# Mutating a minibinder against MntR

The target is the bacterial transcriptional regulator MntR.

Target sequence: MENNHVKLSQSLEDYLEMVHMLRLANGIARVKDIAAALSVKMPSVAKAILELKKLGLVTQEPYSGVELTEEGRKAAADVLNRHILLKGFLIRLGVSEAIADKDACCMEHILSAETLSTIEDFMKKGNEGVVAKKANALKAKKGK

Starting binder sequence: DRERIPAVRRSLRSQPYAVLLTPGAEGERLLAAYRESMKRFLAWQYQLARERGEGPGPDDDDDDAAQ

The predicted pose of the binder on its target:
């Protein structure tokens, strides 16, 4: 049986990413906002959302807009994680944040899965500091 | 005409990265800024759609054009 992890077209990734971005910002991803943000017409959004629903990546409610399923959150996070991984890797090599951000955006489109996986493994071996930053964020939140 | 939209969208795409990795009150401020950037971006996109005749037309605002 096929799965949603094999590959998405770039167009469907754009829609999925936009749903994620709108929900992060507004708490809701309305079809009209997706259409506006991507400069497409509502029927095109409806068609893309139907395809994402068939893939099990989103659900749609009349009052709640488009929501990510657990698999949809993972797929959207995978797109974002490529950027985060590459930027962090470049910063660790000594590249400035501004340059690393720009270069990561370019690199994420050209690197093979093998290269990305290898970089990820490399970063895990020495990324205790990154994990510690997340733990510190948790402690800081308790100081509300 | 379409190069501005991809550049702004690309900027909004990179901001969740900073929000996700920044702990505490600074992260909350970045999220608030992201929310405001998205609202401005959407307002701009809706305005562009109106200029192309795809926004609220006579049918969207009142009935006297389509009845």
């Amino acid at each position: 049986m096929e799965n949603n992890h094999v590959k998405l077209s770039q167009s469907l990734e754009d829609y999925l990413e936009m749903v994620h971005m709108l929900r992060l910002a507004n708490g809701i991803a309305r079809v009209k906002d997706i259409a506006a943000a991507l400069s497409v017409k509502m029927p095109s959004v409806a068609k893309a959302i139907l395809e994402l629903k068939k893939l099990g990546l989103v659900t749609q409610e009349p009052y709640s807009g488009v929501e990510l399923t657990e698999e949809g959150r993972k797929a959207a996070a995978d797109v974002l994680n490529r950027h985060i991984l590459l930027k962090g890797f470049l910063i660790r090599l000594g590249v400035s944040e501004a340059i690393a951000d720009k270069d990561a955006c370019c690199m994420e489109h050209i690197l093979s899965a093998e290269t990305l996986s290898t970089i990820e493994d490399f970063m895990k071996k020495g990324n205790e500091g990154v994990v510690a930053k997340k733990a510190n964020a948790l402690k800081a939140k308790k100081g509300k | 005409d379409r190069e501005r939209i991809p550049a702004v969208r690309r900027s909004l795409r990179s901001q969740p990265y900073a929000v996700l990795l920044t702990p505490g009150a600074e992260g909350e401020r970045l999220l608030a800024a992201y929310r405001e950037s998205m609202k401005r971006f959407l307002a701009w996109q809706y305005q562009l759609a109106r200029e192309r005749g795809e926004g609220p037309g006579p049918d969207d605002d009142d009935d006297d054009a389509a009845q």

Every structure and every effect on binding described here is a computational prediction, not a measurement.

## Step 1: D60A

Is predicted binding gained or reduced with the binder mutation D60A?

Result: Neither; it is about the same. D60 lies in a binder loop and has no lasting contact with the target, so its charge probably contributes little. The variant cannot be placed reliably on the target, and the starting design remains the reference, the best design so far.

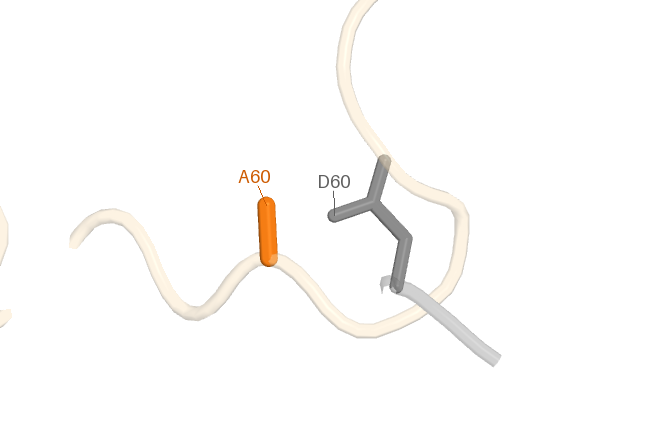
D60A, with the old side chain in gray and the new in orange; target residues, otherwise blue, are too distant to appear. Each close-up shows one of several predicted models, with close polar atoms joined by dashes; only those that persist from model to model count as bonds in the text.

## Step 2: P23W

How does modelled binding shift, if at all, with P23W?

Result: It shifts downward, and the mutation is dropped. The binder's loop residue P23 has no steady target partner and the variant's placement is uncertain, so contacts do not explain the loss. Proline's rigid backbone may help shape the loop between the helices.

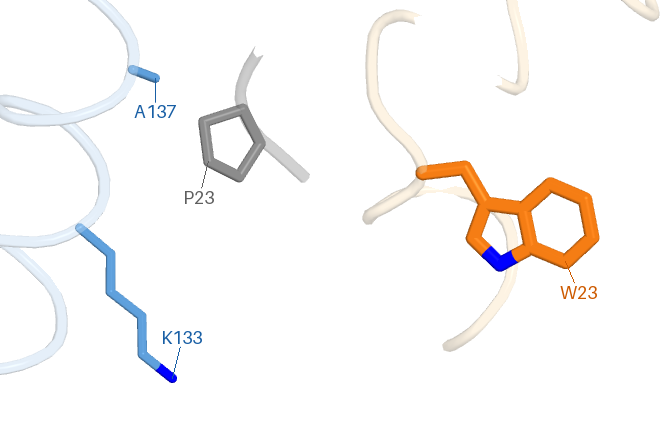
P23W, shown with target K133 and A137.

## Step 3: Y17V

What is the expected affinity change for Y17V?

Result: None to speak of, so the reference stands. Y17, on the binder's first helix, rests against target L80, H83 and I84. Where the smaller valine would sit is unresolved, but the tie suggests that the aromatic ring is dispensable in this design.

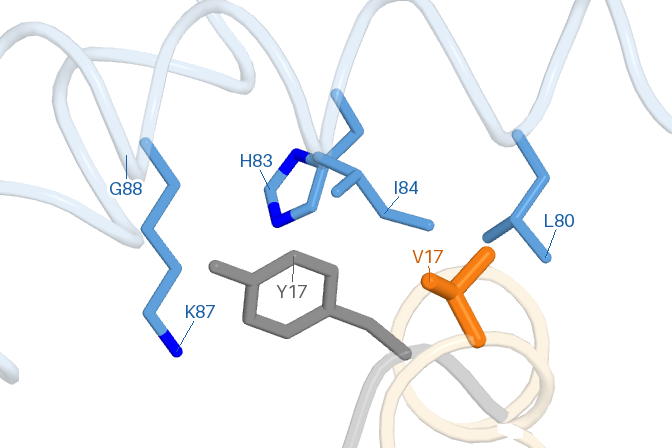
Y17V, with target residues including L80, H83 and I84.

## Step 4: Y17F/Y34F

Does Y17F/Y34F gain or lose predicted affinity compared with the reference?

Result: Neither; affinity is roughly conserved, and both tyrosines stay. The binder shifts position. Its F17 keeps target I84 but leaves L80 and H83, while F34, on the second helix, adds target M21 to L24 and A25. The tyrosine hydroxyls seem unnecessary here, although opposing effects could cancel.

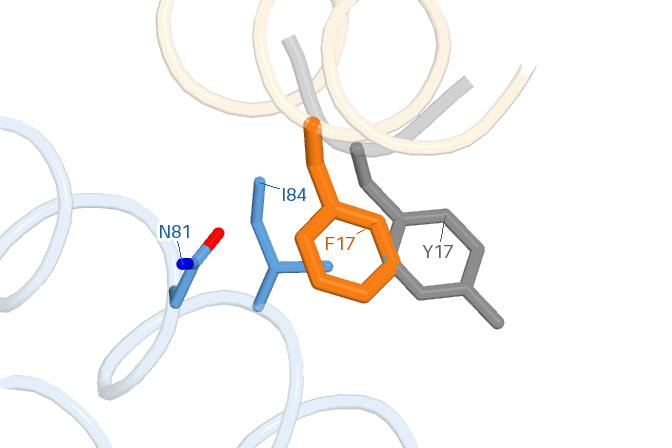
Y17F, shown with target N81 and I84.

## Step 5: Y34L

Y34L: keep or toss, going by predicted binding?

Result: Toss; predicted binding worsens. The binder's Y34 covers target L24 and A25, and the leucine variant has no dependable placement. Since phenylalanine is tolerated in step 4, this nonpolar patch may prefer a broad ring to a shorter, branched side chain.

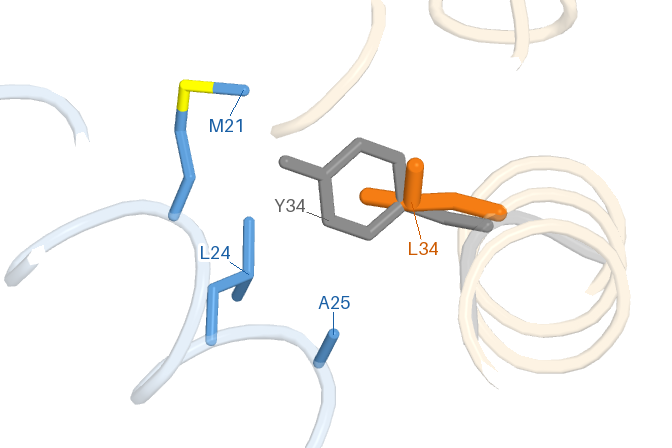
Y34L beside target M21, L24 and A25.

## Step 6: E54D

Is computed binding gained or reduced with E54D?

Result: Neither; it is essentially unchanged, and the reference holds. The binder's loop residue E54 only grazes target K41. Aspartate's contacts are uncertain, but keeping the charge on a shorter side chain plausibly matters little at so marginal a position.

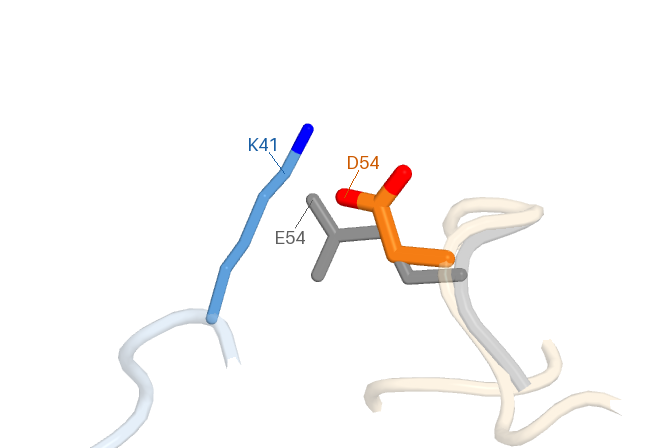
E54D, shown with target K41.

## Step 7: V8W

Can you tell how predicted binding shifts, if at all, with V8W?

Result: It shifts sharply upward, and this variant becomes the reference. V8, on the binder's first helix, makes no consistent contact, whereas W8 lies against target E17, M18 and M21.

The binder also resettles: its R9 gains a salt bridge to target E108 and leaves L38, and its P16 moves from target L24 to M21. The gain may come from the surface the large indole buries, from the new orientation, or both.

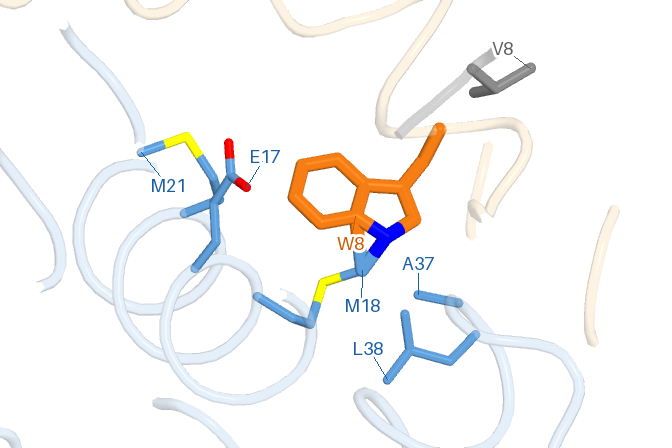
V8W among target E17, M18, M21, A37 and L38.

## Step 8: W8M/Y17M

What affinity change is expected for W8M/Y17M?

Result: Hardly any, so W8 and Y17 carry forward. The binder's M8 loses the tryptophan's contacts, while M17 touches target I84 just as Y17 does in the reference. As the binder moves, its R13 picks up target M21, its P16 and Y34 lose contacts there, and its R9 loses the bridge to target E108. The tie suggests that the indole's own contacts are not the whole explanation for step 7.

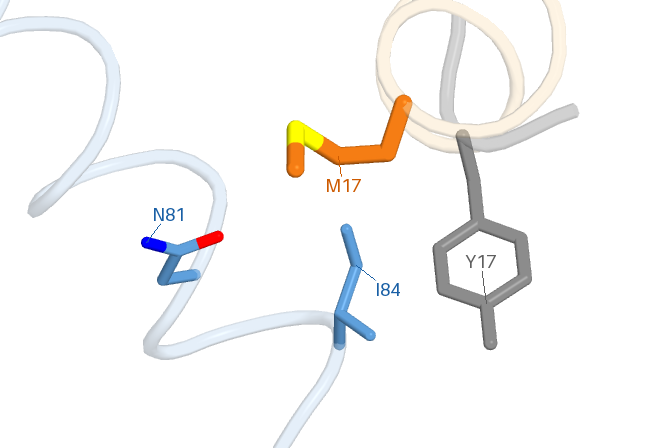
Y17M, shown with target N81 and I84.

## Step 9: R9S/A65M

Compared with the reference, does R9S/A65M gain or lose modelled affinity?

Result: It loses a great deal and is discarded. R9, on the binder's first helix, forms salt bridges with target D14, E17 and E108 and touches C105; the binder's loop residue A65 has no regular partner. The variant cannot be positioned with confidence. Serine lacks the reach and charge to engage that acidic cluster, making R9S the likelier cause, though neither mutation is tested alone.

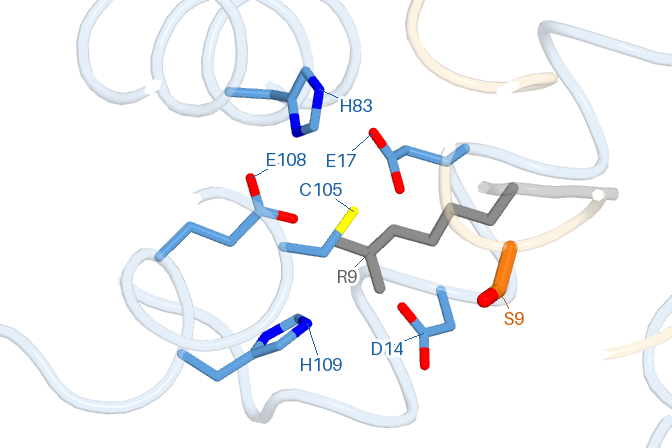
R9S, with target residues including D14, E17, C105 and E108.

## Step 10: D61P

D61P: keep or toss, as far as computed binding goes?

Result: Either; computed binding is about level, and the reference retains D61. This binder loop residue merely brushes target K32, and proline gives up that touch at no apparent cost.

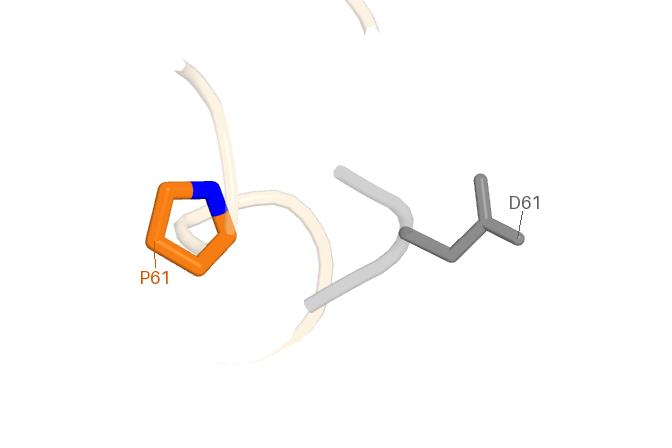
D61P, with no target residue near enough to draw.

## Step 11: F41Q

Is predicted binding gained or reduced with F41Q?

Result: Greatly reduced, so F41 stays. This ring on the binder's second helix sits against target A37, and the glutamine variant has no trustworthy placement. A flexible, polar amide is probably a poor cover for alanine's nonpolar surface.

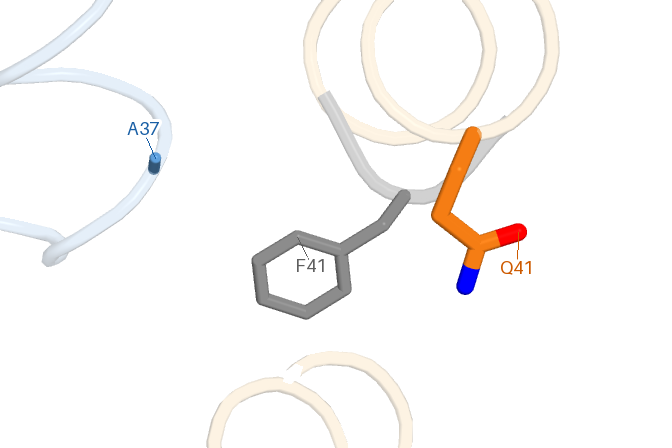
F41Q beside target A37.

## Step 12: P16Y/S37N

How, if at all, does modelled binding shift with P16Y/S37N?

Result: It shifts strongly upward, and both mutations join V8W in the new reference. On the binder's first helix, P16 touches only target M21. Y16 spreads across target E17, H20, M21 and L24 and hydrogen-bonds to H20. Binder position 37, on the second helix, has no stable contact before or after.

The binder moves again. Its R9 loses the salt bridge to target E17 but reaches L38 and hydrogen-bonds to S39 and the A37 backbone, while its W8 leaves target M18 and M21. Tyrosine looks like the main contributor, but this step cannot separate the mutations.

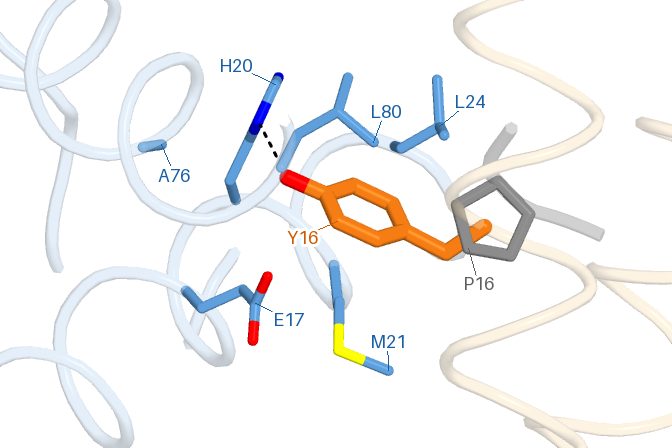
P16Y, with target residues including E17, H20, M21 and L24.

## Step 13: F41Y

What is the expected affinity change for F41Y?

Result: Nothing appreciable, and the reference keeps F41. The binder's Y41 still leans on target A37 and adds a hydrogen bond to its backbone, while binder P56 loses contact with target K32. Set beside F41Q, this suggests that the ring matters more than the ability to hydrogen-bond.

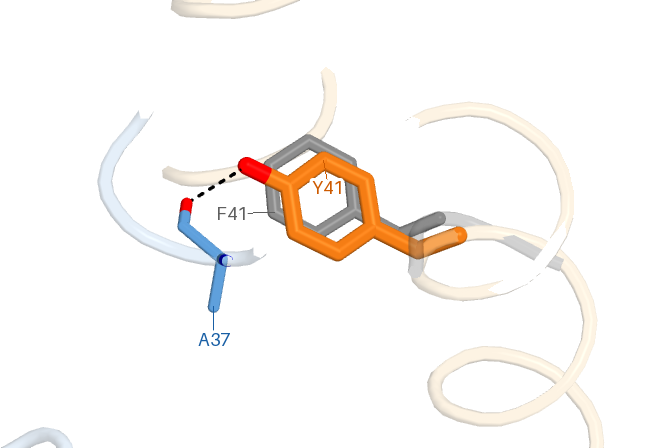
F41Y beside target A37.

## Step 14: D61P/A66L

Does D61P/A66L gain or lose predicted affinity relative to the reference?

Result: Neither; it is about conserved, and the pair is not adopted. The binder's D61 only skims target R30, and neither P61 nor position 66, old or new, holds a contact. The backbone of binder D60 gains a hydrogen bond to target K32, while binder R13 and Y16 stop pressing against target E17. These tail side chains appear to matter little.

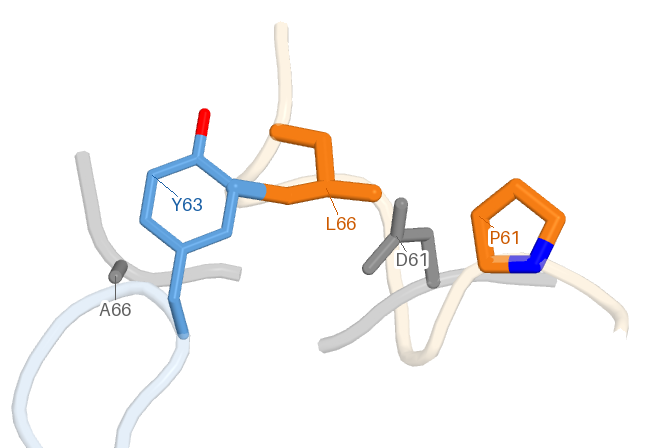
D61P/A66L, shown with target Y63.

## Step 15: Y16S

Y16S: keep or toss, judging by modelled binding?

Result: Toss; modelled binding worsens. The binder's small S16 scarcely reaches target M21 and L24, giving up the tyrosine's broad coverage and its hydrogen bond to target H20. New contacts from binder R9 to target M18 and binder L20 to target L24 evidently do not compensate. Because N37 is still present, this step shows that Y16 itself contributes.

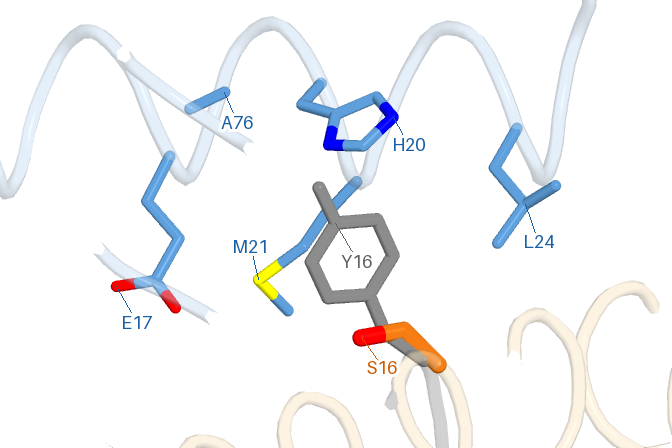
Y16S among target E17, H20, M21, L24 and A76.

## Step 16: D62S

Is computed binding gained or reduced with D62S?

Result: Neither; it stays about the same, and the reference is unchanged. The binder's loop residue D62 has only glancing contact with target R30 and K32. Serine loses this, and binder P56 also slips off target K32, suggesting that these loop contacts carry little weight.

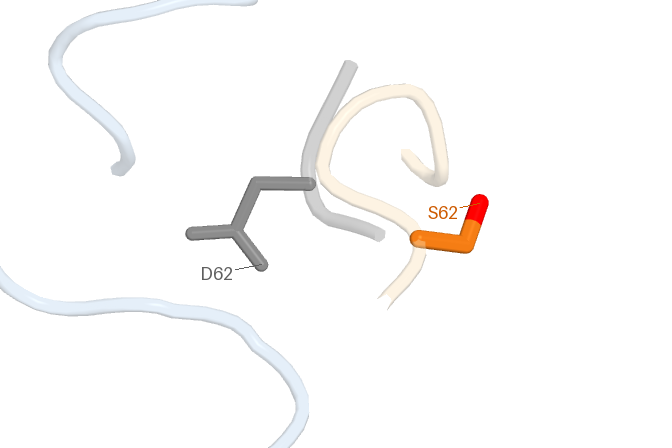
D62S, with no target residue close enough to show.

## Step 17: M38H/L42F

Can you say how predicted binding shifts, if at all, with M38H/L42F?

Result: It shifts far downward, and the pair is rejected. On the binder's second helix, M38 nestles among target M21, L22 and A25, but H38 loses M21. Binder F42 keeps leucine's contacts with target D33 and A37 and adds L22.

Elsewhere, binder R35 loses its hydrogen bond to the target's A25 backbone, and binder R13 and Y46 lose packing against target E17 and K32, respectively. Polar histidine may suit this greasy patch poorly, or the bulkier phenylalanine may disturb the fit; either could be responsible.

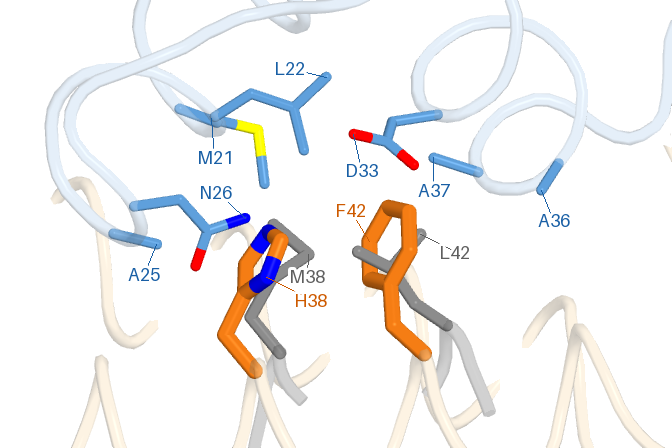
M38H/L42F, with target residues including M21, L22, A25, D33 and A37.

## Step 18: Y16K/D60A

What affinity change is expected for Y16K/D60A?

Result: A large decrease, so the reference stands. The binder's K16 forms a salt bridge with target E17 and still lies along H20, M21 and L24, but the hydrogen bond to H20 disappears. Binder R9, Y17 and L20 also lose contacts with target S39, E17 and H20, respectively.

Binder A60 gives up only a faint touch on target M42, and D60A is neutral in step 1, albeit in an earlier design. Y16K is therefore the likelier cause: like serine, lysine lacks the ring this site seems to favor.

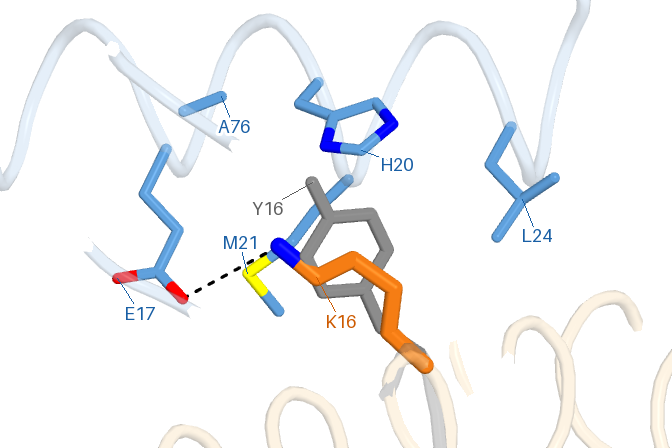
Y16K among target E17, H20, M21, L24 and A76.

## The final design

The best design is V8W/P16Y/S37N, from step 12. It is predicted to bind far better than the starting design, and its interface is modelled with confidence.

Final sequence: DRERIPAWRRSLRSQYYAVLLTPGAEGERLLAAYRENMKRFLAWQYQLARERGEGPGPDDDDDDAAQ

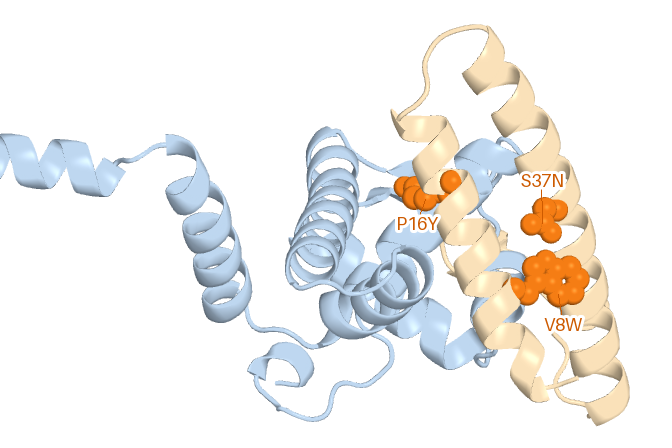
The final complex, with the target in pale blue, the binder in pale orange and the V8W/P16Y/S37N side chains as orange spheres.

## What MntR wants from a binder

The predictions favor an interface carried by the binder's two helices. On the first, they favor tyrosine at 16, covering target H20, M21 and L24, and probably arginine at 9, which in the final model reaches target A37, L38 and S39. Binder R13 pairs with target E17 and E108 but is untested. Tryptophan at 8 beats valine, although it is not a steady contact in the final model and a variant with methionine does about as well. Position 17 is tolerant.

On the second helix, the predictions favor aromatic rings at 34, against target L24 and A25, and at 41, against target A37, with the nonpolar M38 and L42 retained.

They disfavor serine at binder position 16, leucine at 34, glutamine at 41 and tryptophan in place of P23. R9S, Y16K and M38H/L42F also look best avoided, though that evidence comes from paired mutations. The changes tried in the binder's acidic tail bring no predicted benefit.